Substitutions in a nanobody against an XRE family transcriptional regulator from Bacillaceae

The target is an XRE family transcriptional regulator from Bacillaceae, and the sequence used may be one domain of it: MRELNLDDLLELADEEDKLLNKKLKISKIIYETMKERNLSMKKVADQIEGIGSANISRIVHGENYKINALLKVLELLDLELEVVSKKVEK
The binder is a nanobody, numbered here sequentially along its chain, and the starting design is: DVQLQASGGGSVQAGGSLRLSCVASQNVPIPFAQGWYRQVPGSQRERVALIVMGGTMYAGSVEGRFTISRDNAKNSIYLQMNNLKPEDSAVYYCRAFDNDSYWGQGTQVTVSS

Modelled complex:
């Protein structure tokens, strides 16, 4: 029986943690795609001009990175971003 | 559903050590990210340590004193807490993230001066 309530955690989470959660969702998809294709961070970086292994590492670990670096990695991996409007709570 | 069980809390004097454990209750794949959070009543929950595919991140207040680790065979993560201070007193929660977040029950850590 769970005593921990997710609402309690979300209510008290700071802004930095909320951003990390969103970045981790993106990071997971990228990492899984790389594993599926047997691509290391170095192999990915080698195929993108101006992007090093450190950039890939920051993306995978949810660290701070530039949007252009993310978009280049997504393009290489045949992934798309979709931006949708948030709905007001019902 | 993944259930997480945190344990290992207790009371220690300042300077002491504790090791927290968090075990998944089912045979599930290794989650993408796992970590420890702590909370004092009335305050924001603070991220203490996070492990993402072997990379680790620590809150500045615990860096050098706390170590997060994972034992794949036991499907468990640990938080080794050394040189504990009264400021480390809190309820500690473990977390797993894959597509959604899953949280364990809290375990109380009390450090007396």
């Amino acid at each position: 029986m769970r005593e921990l309530n997710l609402d309690d955690l979300l209510e008290l989470a700071d802004e930095e943690d909320k951003l990390l959660n969103k970045k981790l969702k993106i990071s997971k998809i990228i990492y899984e795609t790389m594993k599926e294709r047997n691509l290391s961070m170095k192999k990915v970086a080698d195929q993108i001009e101006g992007i090093g292994s450190a950039n890939i590492s920051r993306i995978v670990h949810g660290e701070n990175y530039k949007i252009n670096a993310l978009l280049k990695v997504l393009e290489l991996l045949d992934l798309e971003l979709e931006v949708v409007s948030k709905k007001v709570e019902k | 559903d993944v259930q997480l069980q945190a344990s290992g809390g207790g009371s220690v004097q300042a300077g002491g050590s504790l090791r927290l454990s968090c075990v998944a209750s089912q045979n599930v794949p290794i989650p993408f990210a796992q970590g420890w959070y702590r909370q004092v009543p009335g305050s924001q929950r603070e991220r203490v340590a996070l492990i993402v595919m072997g990379g680790t991140m620590y809150a500045g207040s615990v860096e050098g004193r706390f170590t997060i680790s994972r034992d794949n065979a036991k499907n468990s993560i640990y938080l080794q807490m050394n040189n504990l201070k009264p400021e480390d007193s809190a309820v500690y929660y473990c977390r797993a993230f894959d597509n959604d977040s899953y949280w364990g029950q809290g375990t109380q850590v009390t450090v007396s001066s």
Structures and outcomes alike are computed: a structure prediction model scores each interface, and that score, not a laboratory measurement, decides whether a substitution counts as better or worse.

Step 1 combines F97G + N99Y + Y102F, all in CDR3, and predicted binding is reduced, so the starting design remains the baseline. In the baseline, F97 packs against target L24 and K25, N99 hydrogen-bonds to target K28, and Y102 has no steady contact. The variant's placement on the target is too uncertain to read new contacts. Glycine has no side chain to replace the phenylalanine's packing, which probably contributes, though the three changes cannot be separated.

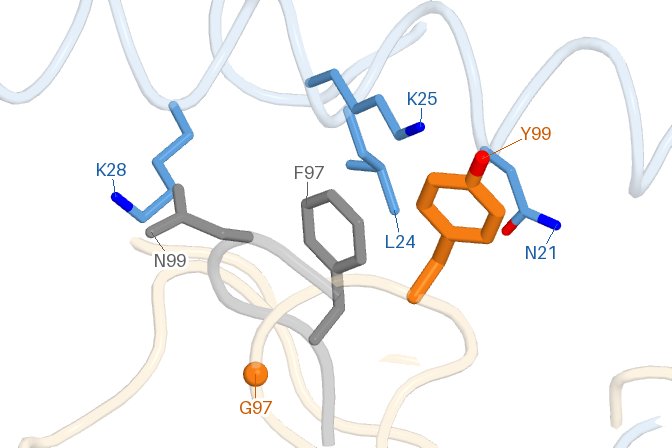
F97G and N99Y, with old side chains in gray, new ones in orange and target residues N21, L24, K25 and K28 in blue, the variant laid onto the earlier design's pose. Each close-up shows one of several predicted models, with close polar atoms joined by dashes; some don't hold up in repeat predictions, and the text doesn't count them.

Step 2 tests F32G + F97P + N99D, spanning CDR1 and CDR3. The set is disfavored by the calculation and is not carried forward. F32 lies against target L24, S27, K28 and Y31, while F97 covers L24 and K25. Both aromatic side chains disappear at once, a likely reason for the loss. The model does not settle on a reliable arrangement for the variant, so the effect of D99 cannot be judged here.

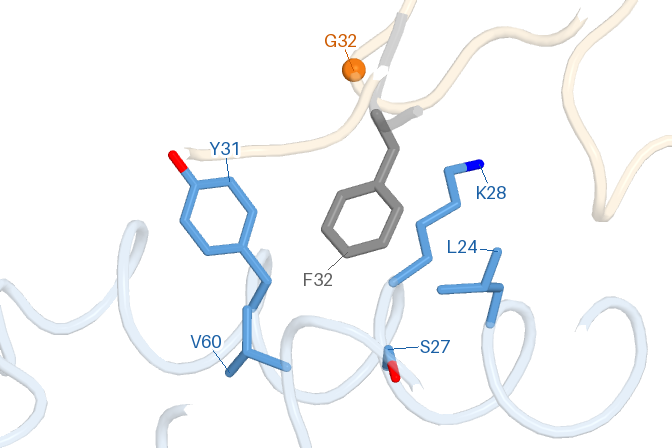
F32G, shown with target residues L24, S27, K28, Y31 and V60.

Step 3 brings together F32D in CDR1, V52W in CDR2 and R95Y in CDR3. Predicted affinity is lower, and the baseline stays as it was. Before the change, F32 makes its four-residue packing contact, V52 packs on target L24 and H61 and hydrogen-bonds to H61 through its backbone, and R95 hydrogen-bonds to target N21. None of these can be traced with confidence afterward. A small, charged aspartate is a poor substitute for an aromatic ring that packs on L24 and Y31, which may explain part of the result.

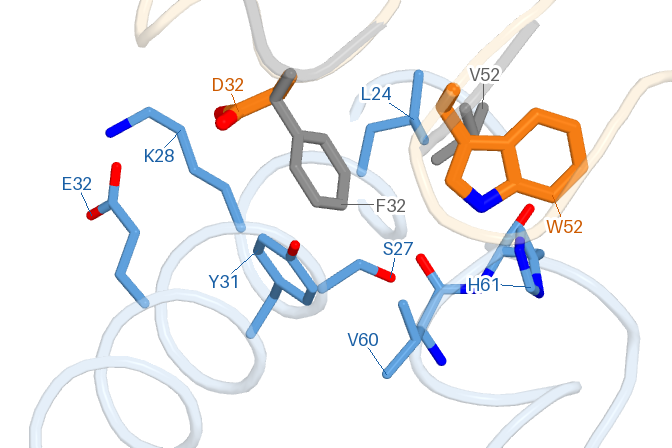
F32D and V52W, shown with target residues L24, S27, K28, Y31, E32, V60 and H61, the variant laid onto the earlier design's pose.

Step 4 is a single substitution in CDR2, V52T, and it ranks lower than the baseline, which is kept. Here the outcome belongs to position 52 alone. Valine packs on target L24 and H61, and its backbone hydrogen-bonds to H61. Threonine is similar in size but more polar, so weaker packing on L24 is a plausible cause. The contacts of T52 itself are not reliably modeled.

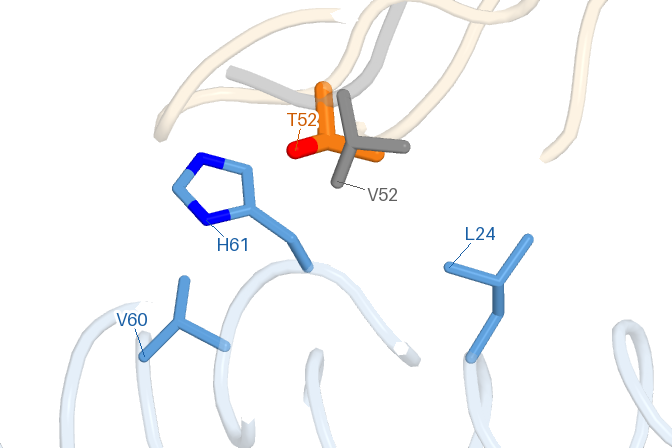
V52T, shown with target residues L24, V60 and H61.

Step 5 changes only F97, in CDR3, to valine. F97V is predicted to be harmful, and the phenylalanine is retained. F97 packs on target L24 and on K25. Valine is also hydrophobic, but it is smaller and not aromatic, so the result suggests that greasiness alone is not enough at this position. No dependable contacts are available for V97.

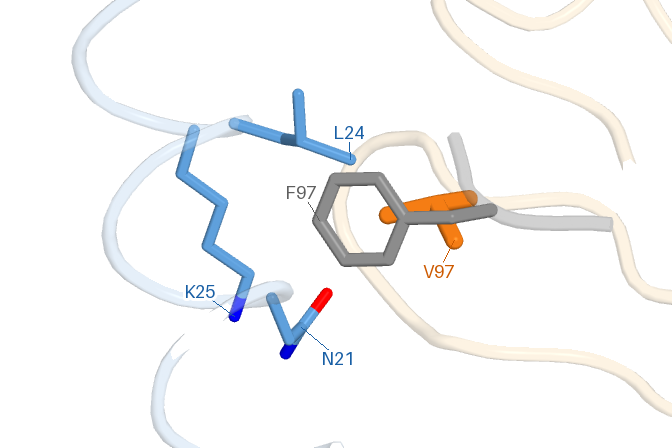
F97V, shown with target residues N21, L24 and K25.

Step 6 joins F32L + V52M + D98Y, one substitution in each CDR. Predicted binding is reduced, and all three are dropped. F32 and V52 supply the packing already described, while D98 forms a salt bridge with target K28, although it also sits near the like-charged E32. Leucine and methionine remain hydrophobic, but tyrosine removes the negative charge that pairs with K28, which may count against the set. The variant's own interface is unresolved.

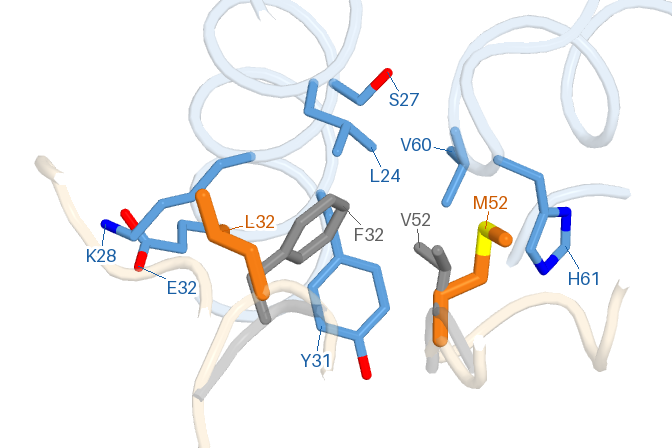
F32L and V52M, shown with target residues L24, S27, K28, Y31, E32, V60 and H61, the variant laid onto the earlier design's pose.

Step 7 makes A33P + D98W + Y102V, the first in CDR1 and the others in CDR3. The calculation ranks the combination lower, leaving the baseline unchanged. A33 only grazes target L24 and Y102 makes no steady contact, so D98, with its salt bridge to K28, has the most to lose. Tryptophan cannot supply that charge, a likely but unisolated factor. Where the new side chains settle is unclear.

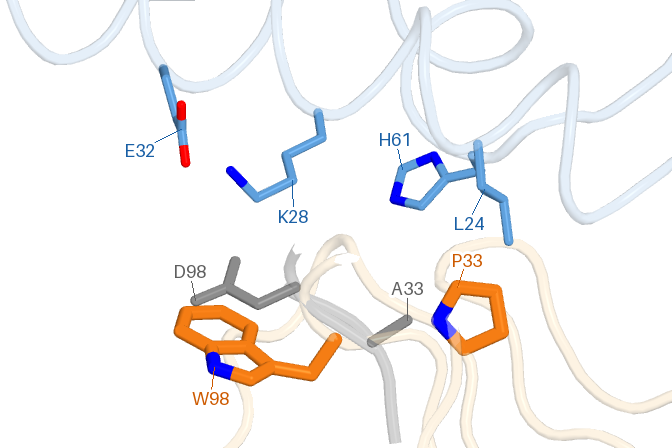
D98W and A33P, shown with target residues L24, K28, E32 and H61.

Step 8 introduces F32Y in CDR1, G55Y in CDR2 and S101L in CDR3. Predicted binding is greatly improved, and the triple variant becomes the new baseline. Y32 keeps the packing on target L24, S27, K28 and Y31, and its side chain adds a hydrogen bond to the backbone of V60. Y55 packs on H61, which G55 hardly reaches, and L101 makes slight contact with N21. The pose also shifts: F97 gains L20 but loses K25, V52 loses its backbone hydrogen bond to H61, and R95 gives up N21 and now pairs with D17. Added aromatic and polar contacts probably help, but no one substitution can claim the gain.

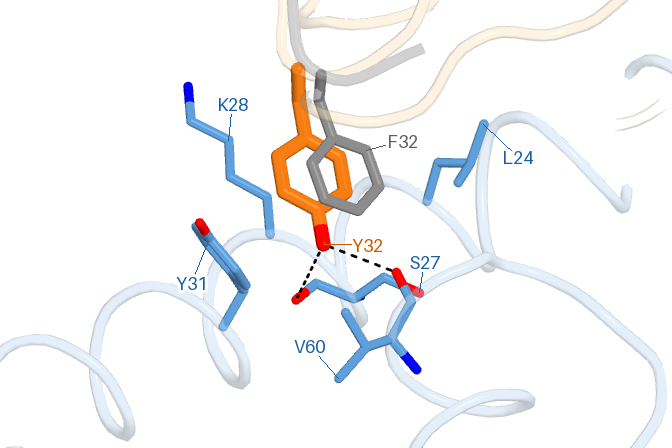
F32Y, shown with target residues L24, S27, K28, Y31 and V60.

Step 9 applies Y32F + Y55F + R95S to this new baseline. Predicted affinity is much lower, so the substitutions are discarded. F32 retains the packing of Y32 but not the hydrogen bond to the V60 backbone, and F55 still packs on H61. S95 has no steady contact, whereas R95 forms a salt bridge with target D17. As the pose shifts, Y37 loses its contacts with D17; F97 trades L20 for K25, and D98 and N99 gain hydrogen bonds to K28. Losing the positive charge opposite D17 is a reasonable explanation, though not an isolated one.

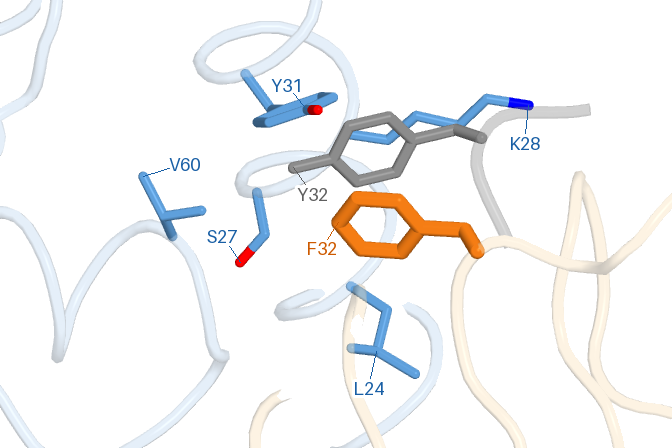
Y32F, shown with target residues L24, S27, K28, Y31 and V60.

Step 10 is N99D alone, in CDR3. It is favored by the calculation and is carried forward into the baseline. N99 has no steady target contact at this stage, while D99 makes a hydrogen bond to target K25 through its backbone. The new negative charge also lies in a region containing K25 and K28, which plausibly adds to the benefit.

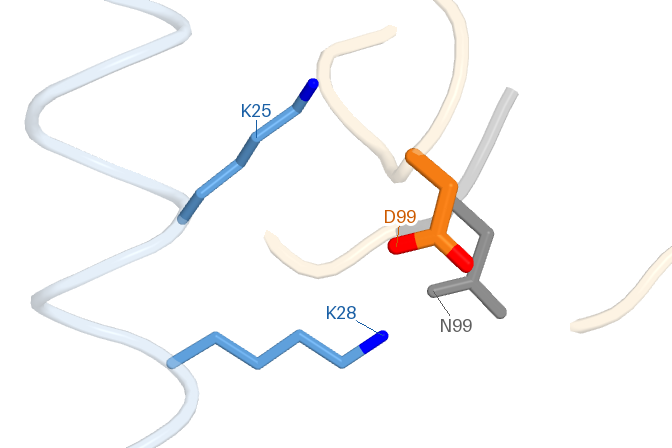
N99D, shown with target residues K25 and K28.

Step 11 substitutes Y32I + R95F + D99E. The set is predicted to be strongly harmful, and the baseline is retained. The binder adopts a different pose: I32 packs on target L6 and Y31, F95 packs on L9, and E99 makes a backbone hydrogen bond to Y31 while packing on K35. What disappears includes the side-chain hydrogen bond from Y32 to the V60 backbone and the salt bridges from R95 to D14 and D17. Replacing a charged arginine with phenylalanine beside two acidic residues likely hurts, but the changed pose prevents a separate verdict on each substitution.

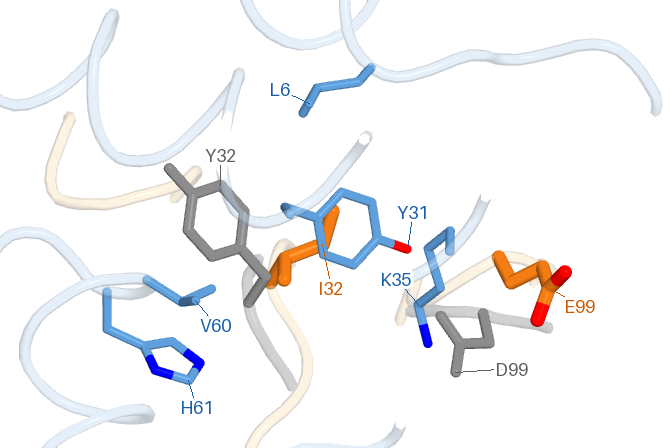
Y32I and D99E, shown with target residues L6, Y31, K35, V60 and H61, the old binder laid onto the new pose.

Step 12 combines A33L in CDR1, M53D in CDR2 and D100E in CDR3. Predicted binding is improved, and all three enter the baseline. L33 packs on target H61, where A33 had only a slight contact with L24. D53 keeps the packing of M53 on Y31 and adds a hydrogen bond to Y31 and a salt bridge with K35. E100 hydrogen-bonds to N21 and forms a salt bridge with K25, where D100 had no steady contact. The pose shifts, giving R45 and R47 salt bridges with D17 and E63, while Y32 loses L24 and Y37 loses D17. The new acid-to-lysine pairings offer a likely reason, shared among the substitutions.

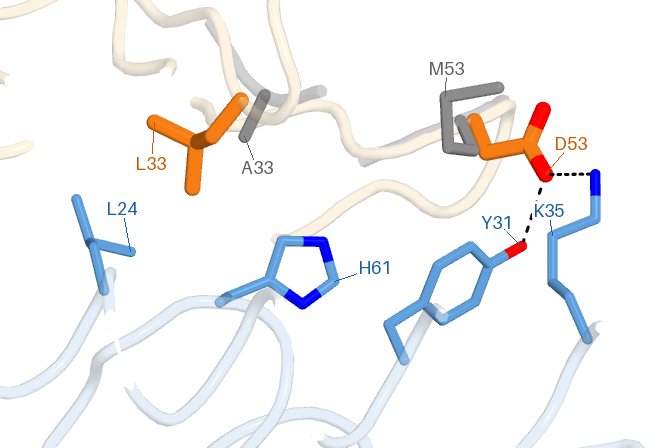
M53D and A33L, shown with target residues L24, Y31, K35 and H61, the old binder laid onto the new pose.

Step 13 tests L50D, at the start of CDR2. Predicted binding is essentially unchanged, and L50 is kept. L50 packs on target H61 and E63; D50 loses that packing and places a negative charge near the negative E63. R95 also loses its salt bridge with D17. Against this, R45 gains a salt bridge with E16, R47 packs on E63, and F97 reaches K28. These gains may offset the losses.

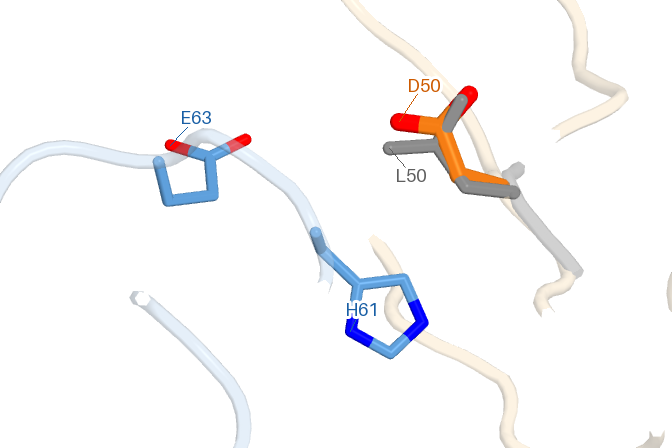
L50D, shown with target residues H61 and E63.

Step 14 returns to F97V, now in the evolved baseline. The substitution ranks far lower and is rejected. F97 currently packs on target N21, L24 and K25, and valine is again predicted to be a poor replacement. Its smaller, non-aromatic side chain probably covers less of this patch, although the variant's contacts are not defined well enough to confirm it.

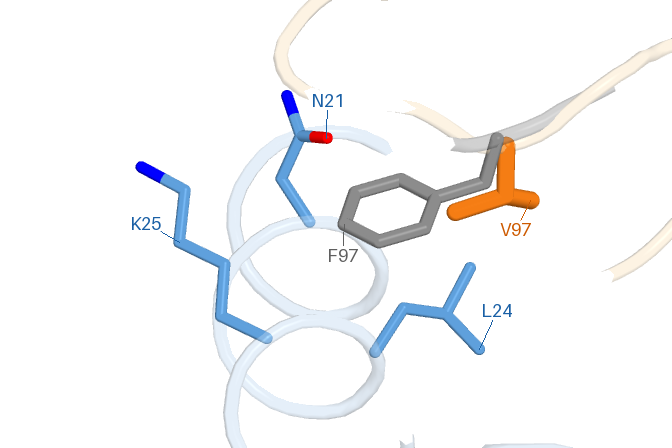
F97V, shown with target residues N21, L24 and K25, the variant laid onto the earlier design's pose.

Step 15 makes Y32P + L33Q + L101I. The combination is heavily disfavored by the calculation, and the baseline holds. Y32 hydrogen-bonds through its side chain to the backbones of S27 and V60 and packs on S27, K28 and Y31. L33 packs on H61; L101 packs on D17, L20 and N21 and makes a backbone hydrogen bond to N21. Proline cannot offer tyrosine's aromatic ring or hydroxyl, a probable part of the loss. No trustworthy contacts replace the old ones.

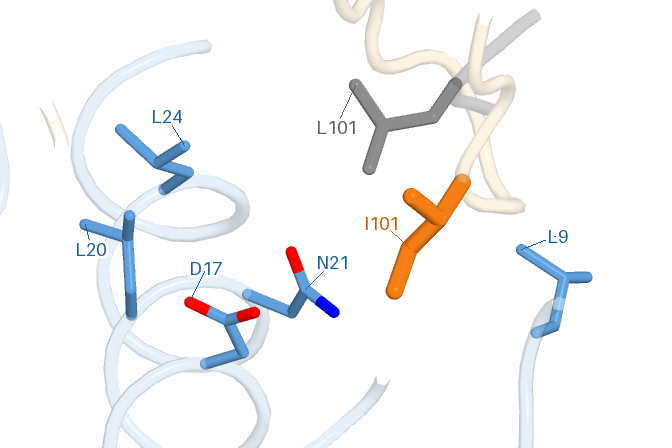
L101I, shown with target residues L9, D17, L20, N21 and L24.

Step 16 pairs two CDR3 substitutions, E100D + L101E, with I51V in CDR2. Predicted affinity is far lower, and none is adopted. I51 only brushes target H61, but E100 binds N21 and K25, and L101 packs on D17, L20 and N21. Putting a negative glutamate in place of leucine near the negative D17 is expected to be unfavorable, though the individual contributions are not separated. The resulting interface cannot be described with confidence.

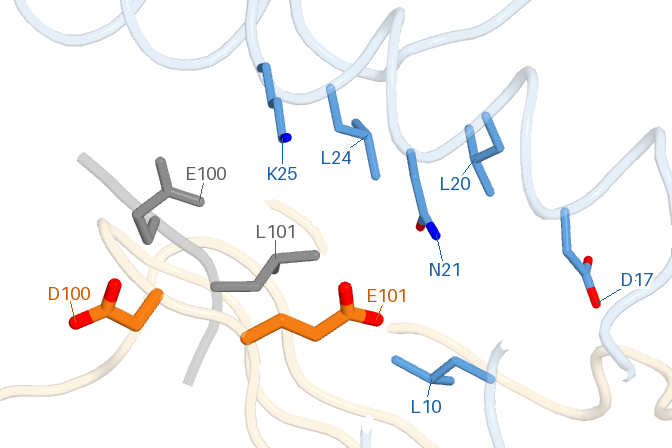
L101E and E100D, shown with target residues L10, D17, L20, N21, L24 and K25.

Step 17 applies Y32F in CDR1 with Y55D + M57D in CDR2. The trio is predicted to be harmful, and the baseline is not replaced. F32 keeps its packing on target S27, K28 and Y31 but loses both hydrogen bonds to the target backbone. D55 has no steady contact, whereas Y55 packs on Y31 and M41 and makes a backbone hydrogen bond to H61. D57 retains only H61 from the M57 contacts with S57, R58, H61 and E63. Small new contacts by R47 and F97 do not compensate; the lost packing is the likeliest reason.

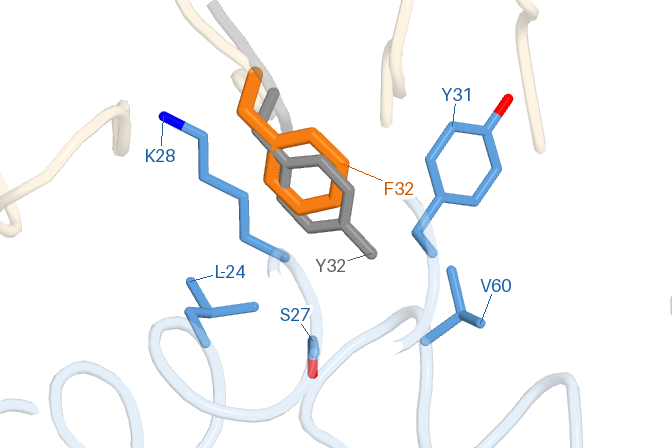
Y32F, shown with target residues L24, S27, K28, Y31 and V60.

The best design overall is the baseline from step 12, which carries F32Y, A33L, M53D, G55Y, N99D, D100E and S101L. It ranks far higher than the starting design, with a predicted interface of moderate confidence: DVQLQASGGGSVQAGGSLRLSCVASQNVPIPYLQGWYRQVPGSQRERVALIVDGYTMYAGSVEGRFTISRDNAKNSIYLQMNNLKPEDSAVYYCRAFDDELYWGQGTQVTVSS

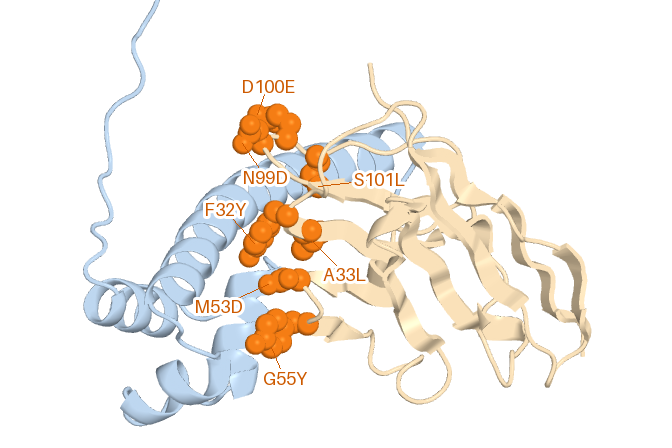
The whole complex, with the target in pale blue, the binder in pale orange, and side chains that differ from the start as orange spheres.

The predictions favor a binder that meets this target with aromatic and hydrophobic packing surrounded by matched charges. Position 97 gives the clearest lesson: phenylalanine suits the patch around target L24 and K25, and valine alone fails in two different baselines. At position 52, valine is preferred to threonine. Position 32 appears to want tyrosine, for packing near K28 and Y31 and for hydrogen bonds to the target backbone, although every change there is tested in company.

Negative side chains suit the lysine-rich side of the site. D99 is supported by a substitution tested alone, while D53 and E100, facing K35 and K25, arrive together with L33. D98 pairs with K28, and the sets that replace it rank lower. R95 is best kept as a positive partner for D17, again with the caution that its replacements are never isolated. Y55, M57 and L101 supply further packing that is probably worth preserving. Position 50 is more tolerant, since leucine and aspartate score about the same.

What to avoid, on these predictions, is shrinking F97, making position 52 more polar, or giving up the charges opposite the target's lysines and D17.